# Fitting a minibinder to a Pristionchus NTR domain

The surface to be covered on this NTR domain-containing protein from Pristionchus consists mostly of loops, including the start of the chain, with a little strand and helix alongside.

Target: MKIVVKPPKETFCDADWVSHIRLLTKEVGELVPGSPQGIENIRYEVEHVEVFKKPTDVDALSTEIFGSSLGDLRLEEGKEYLLCGRVKDGKLSCAACGQVKPEEVYLLVAEWNEIPASFIEEMKNFE

Starting binder, 81 residues: QIFNSFEDIEEFIEEAKEIAQEQWEQGDGKDEILLLIFGFLDDLKKAVEDAKNGKMDLKDLFYYAYYILDYLVENGIIEFV

Every structure and outcome here is predicted, and nothing was measured. Mutations always belong to the binder, and the residues they touch belong to the target. Each candidate is made from the running best and compared with it.

## The target's N-terminus and the binder's helices

Problem: The starting binder has no reliable placement on the target. What happens with E32L and L34F in helix 2, plus I78D in the tail?

Solution: Predicted binding is reduced. The candidate also lacks a dependable pose, so no contacts explain the drop.

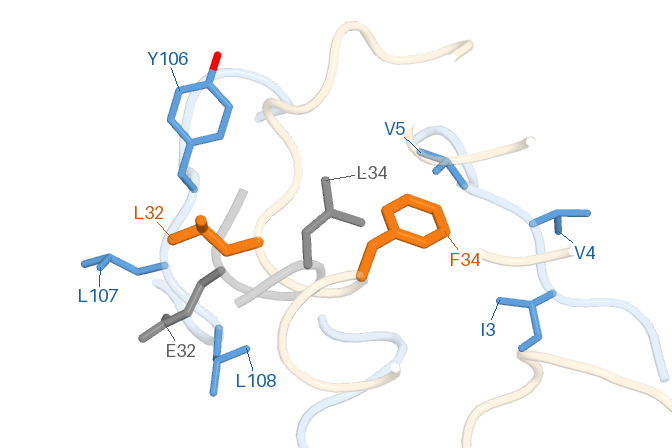
E32L and L34F near target I3 and Y106–L108, with old side chains gray, new ones orange and target residues blue. Dashes in these pictures mark polar contacts in a single prediction; some don't hold up in repeat predictions, and the text doesn't count them.

Problem: What does I78L do alone, still with no known contacts?

Solution: Predicted binding is unchanged, and the placement remains uncertain. The starting design stays the running best.

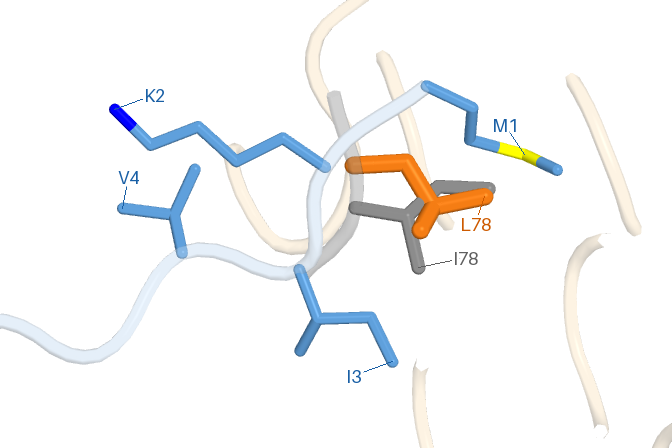
I78L beside target M1–V4.

Problem: A16M lengthens a helix 1 side chain whose contacts are unknown. What follows?

Solution: The modelled interaction gets stronger, making this the running best. A credible pose appears, with M16 against target M1 and I3. Methionine probably reaches hydrophobic surface that alanine cannot.

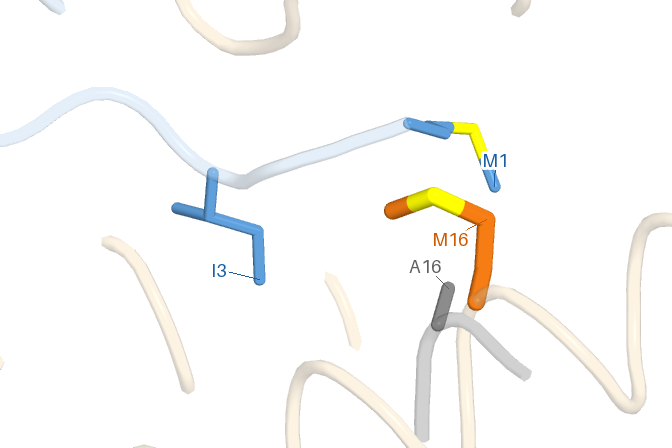
A16M with target M1 and I3.

Problem: Binder Q23 touches target I3, Y67 touches V32, I39 and L70, and V81 touches M1 and K2. How do Q23I, Y67W and V81P fare?

Solution: Predicted binding is reduced and the pose becomes unreliable. Tryptophan may crowd its site, but any of these mutations could be responsible.

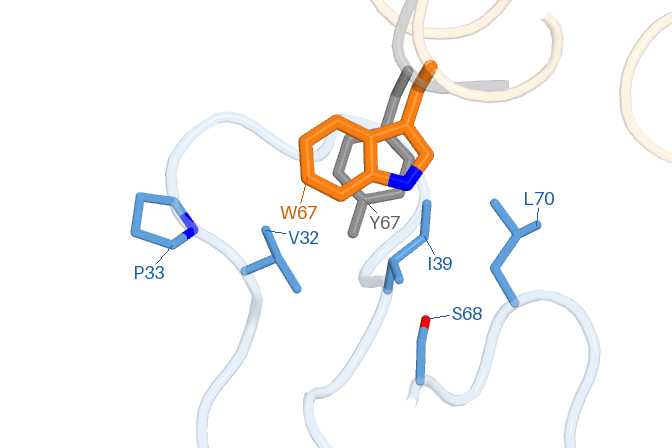
Y67W among target V32, I39 and L70.

Problem: Binder I78 rests against target M1 and I3. What is the effect of I78M?

Solution: The modelled interaction gets weaker, leaving no trustworthy placement. A more flexible side chain may anchor the tail less well in this particular design.

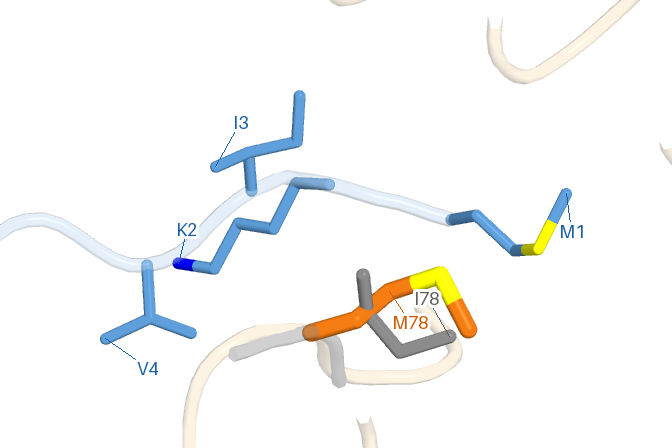
I78M next to target M1–V4.

## The target's loops around P36 and L70

Problem: In helix 3, Y63 hydrogen-bonds to the backbone of target P33 and touches G34. What does Y63M change?

Solution: Predicted binding holds steady, and the mutation is not kept. Methionine only grazes target P36, and a few contacts elsewhere disappear, suggesting that the tyrosine's hydrogen bond is dispensable.

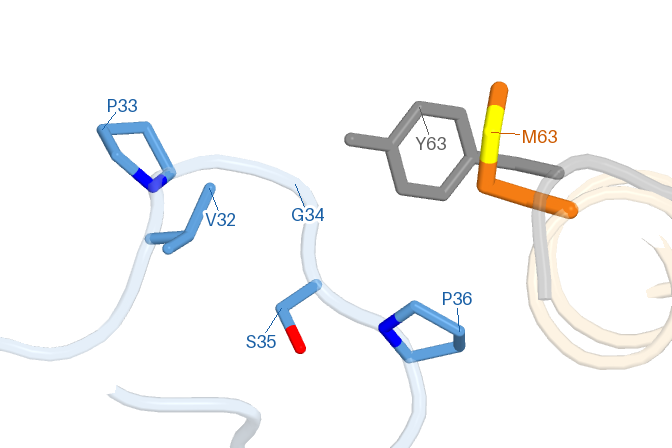
Y63M along target V32–P36.

Problem: Binder I19 touches target M1 and I3, K30 touches Y106, and L36 touches G71. What comes of I19Q, K30R and L36H?

Solution: Predicted binding is unchanged, so the running best stands. Q19 hydrogen-bonds to the backbone of target M1 and I3, R30 still meets Y106, and H36 lies against A96, C97 and L108. Binder Y71 loses its hydrogen bond to target L70, so gains and losses may cancel.

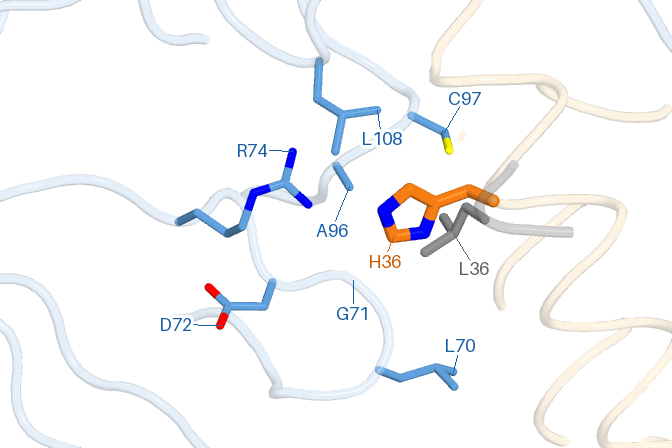
L36H near target G71, A96, C97 and L108.

Problem: Binder F12 and E15 touch target M1, while Y71 rests on L70 and hydrogen-bonds to the backbone of L70 and A96. What about F12L, E15V and Y71H?

Solution: The modelled interaction gets weaker, and the pose is no longer dependable. Smaller side chains may cover both sites less well, though their effects cannot be separated.

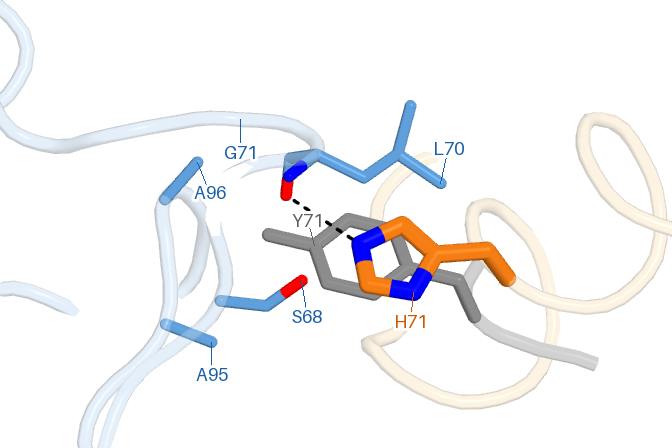
Y71H near target L70, A95 and A96.

Problem: Binder I19 touches target M1 and I3, and G27 has no steady partner. I77 touches C97 and forms a backbone hydrogen bond with V4. How do I19Q, G27D and I77A fare?

Solution: Predicted binding is greatly improved, and all three enter the running best. Q19 bonds to the backbone of target M1 and I3, D27 has no steady contact, and A77 keeps both partners. Glutamine's amide suits exposed backbone, but I19Q also appeared in a neutral candidate, so it cannot take sole credit.

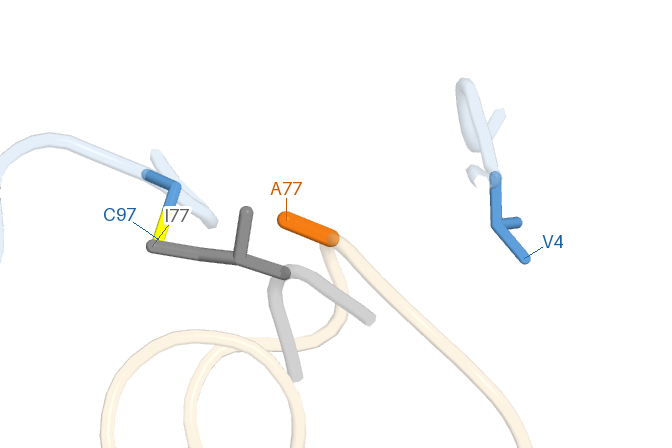
I77A with target V4 and C97.

Problem: Binder Q23 now has no steady partner, Y67 touches target V32, I39 and L70, and V81 touches K2. What do Q23K, Y67M and V81D do?

Solution: The modelled interaction gets stronger, and this becomes the running best. K23 reaches target I3, M67 keeps I39 and L70, and D81 only brushes M1 and K2. Lysine's long stem and methionine's flexibility may both suit these hydrophobic partners, but neither is tested alone.

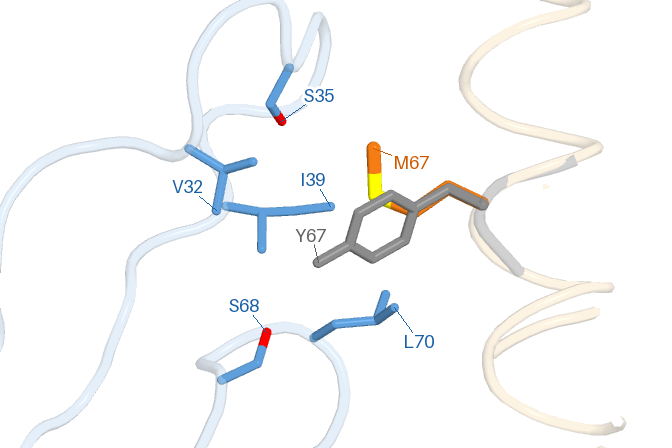
Y67M near target V32, I39 and L70.

## The target's surface around C97

Problem: Binder N75 sits against target A95 and C97. What happens with N75V?

Solution: Predicted binding is sharply reduced. Valine keeps both partners, yet binder L36 leaves target A96 and M67 leaves L70. Valine branches close to the backbone and may fit the end of helix 3 poorly, shifting other contacts.

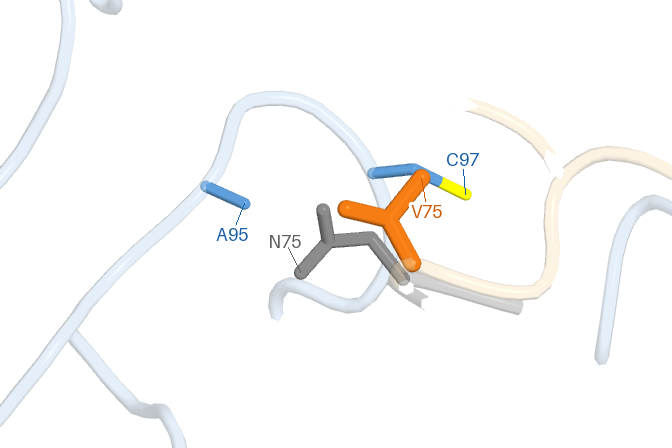
N75V with target A95 and C97.

Problem: Binder K30 grazes target Y106, I33 touches C97 and L108, and L36 touches A96. What follows from K30R, I33E and L36H?

Solution: The modelled interaction gets much weaker. R30 meets target Y106 and H36 meets A96 and L108, but E33 loses L108, and binder D31 loses its salt bridge to target K101. I33E, which puts charge on a hydrophobic patch, is the likeliest cause, since the other two appeared in an earlier neutral candidate.

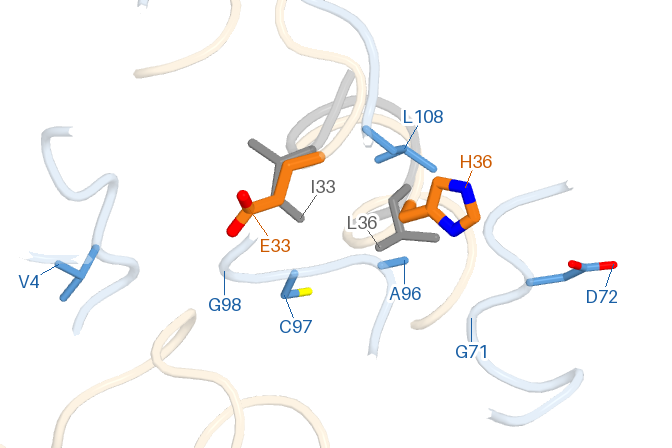
I33E and L36H near target A96, C97 and L108.

Problem: Binder Y71 touches target L70, A95 and C97 and hydrogen-bonds to A96. E79 pairs with K2's backbone and touches V4, while D81 grazes M1 and K2. How do Y71P, E79D and D81L fare?

Solution: Predicted binding falls steeply. P71 merely skims target C97, D79 keeps only the backbone bond, and L81 has no steady partner. Proline removes the ring and probably distorts helix 3, although the tail mutations may contribute.

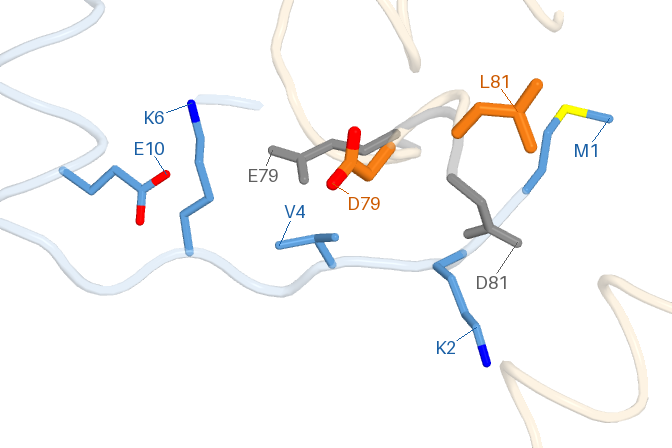
E79D and D81L near target M1, K2, V4 and E10.

## The rim of the interface

Problem: E49 in helix 2 has no steady target contact. What does reversing its charge with E49R do?

Solution: Predicted binding is unchanged, and the mutation is not kept. Arginine finds no partner either, probably because the target is out of reach.

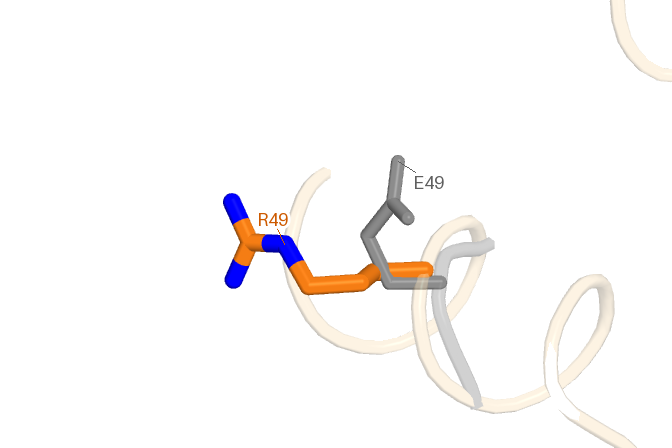
E49R, with no target residue close enough to draw.

Problem: Binder I78 still touches target M1 and I3. What does I78M do in the present running best?

Solution: The modelled interaction stays about level, so isoleucine remains. Methionine keeps both partners, and binder E79 gains a salt bridge to target K2. The mutations adopted since the earlier attempt may make the pose more tolerant.

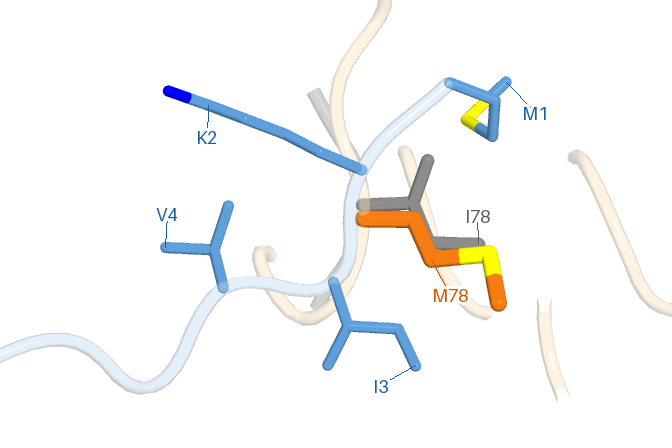
I78M beside target M1–V4.

Problem: Binder L36 touches target A96, F40 touches L70, and M56 touches P36. What about L36R, F40W and M56F?

Solution: Predicted binding is unchanged, and none is carried forward. R36 and W40 hydrogen-bond to the backbone of target D72 and L70 respectively, while F56 keeps P36. R36 also approaches the positive target R74, which may offset the gains.

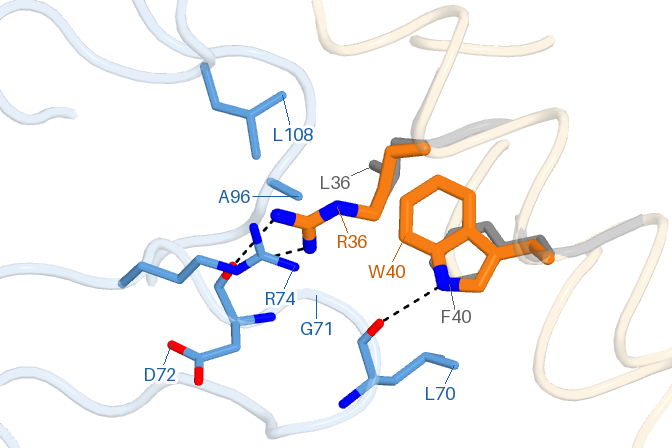
L36R and F40W near target L70, D72, R74 and A96.

Problem: Binder E32 pairs with the backbone of target Y106 and lies along Y106–L108. Y71 contacts L70 and A95–C97, and E79 contacts K2 and V4. What comes of E32V, Y71W and E79P?

Solution: The modelled interaction gets far weaker, with no reliable pose. Proline cannot donate a backbone hydrogen bond, which may unpair the tail, but all three sites change together.

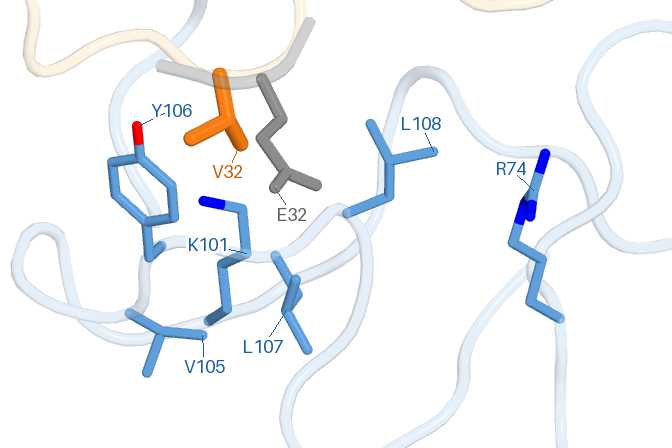
E32V near target Y106, L107 and L108.

Problem: Binder L34 grazes target I3, Y63 touches P36, and E74 forms a salt bridge with K88. How do L34I, Y63H and E74D fare?

Solution: Predicted binding is essentially the same, so the running best stands. I34 still grazes target I3, H63 bonds to G34's backbone, and D74 gives up K88 and brushes R86. These contacts seem adaptable.

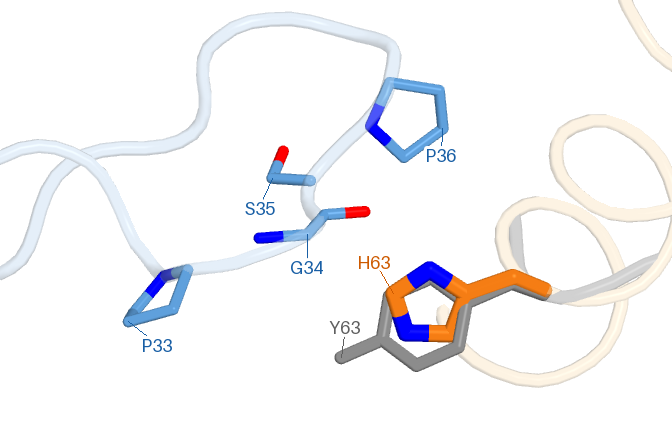
Y63H along target P33–P36.

Problem: I13 in helix 1 has no steady target contact. What is the effect of I13A?

Solution: Predicted binding is reduced. Alanine has no steady partner either, and the contacts do not explain the loss. Isoleucine may support the binder's own fold.

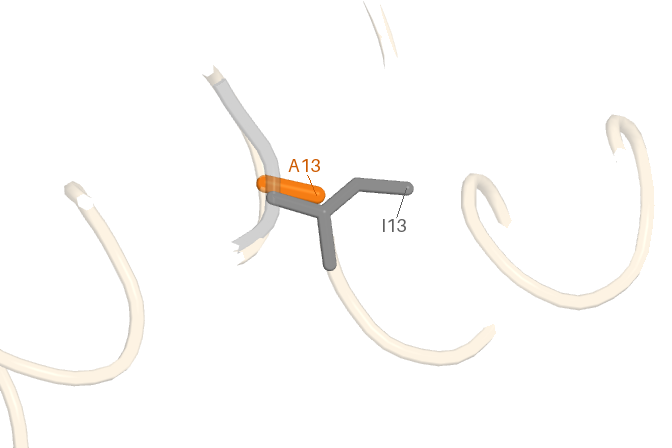
I13A, with no target residue near enough to draw.

## What the target asks of a binder

The best design carries A16M, I19Q, Q23K, G27D, Y67M, I77A and V81D. Its modelled interface is confident, and its predicted binding is greatly improved over the start.

Final binder: QIFNSFEDIEEFIEEMKEQAQEKWEQDDGKDEILLLIFGFLDDLKKAVEDAKNGKMDLKDLFYYAYMILDYLVENGAIEFD

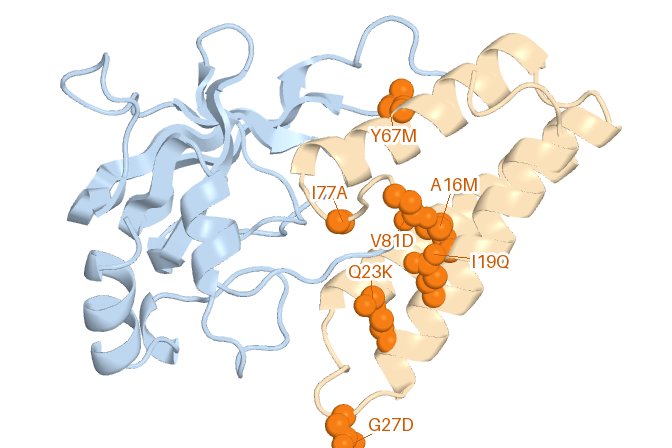
The final complex, with the target pale blue, the binder pale orange and side chains that differ from the start as orange spheres.

The predictions favor covering target M1 and I3 with hydrophobic side chains at binder positions 12, 16 and 78, with A16M the clearest single gain. Binder Q19 supplies an amide for the target's exposed backbone, and positions 77 and 79 pair their backbones with target V4 and K2.

Around target L70 and A95–C97, the models favor binder Y71, N75, a hydrophobic residue at 33 and a flexible one such as methionine at 67. Binder E32 holds the target's Y106–L108 stretch, while positions 49 and 63 appear tolerant.

The predictions argue against valine at binder position 75 and alanine at 13. Less certainly, because these came with other mutations, they discourage charge at 33, proline at 79 and replacing the tyrosine at 71.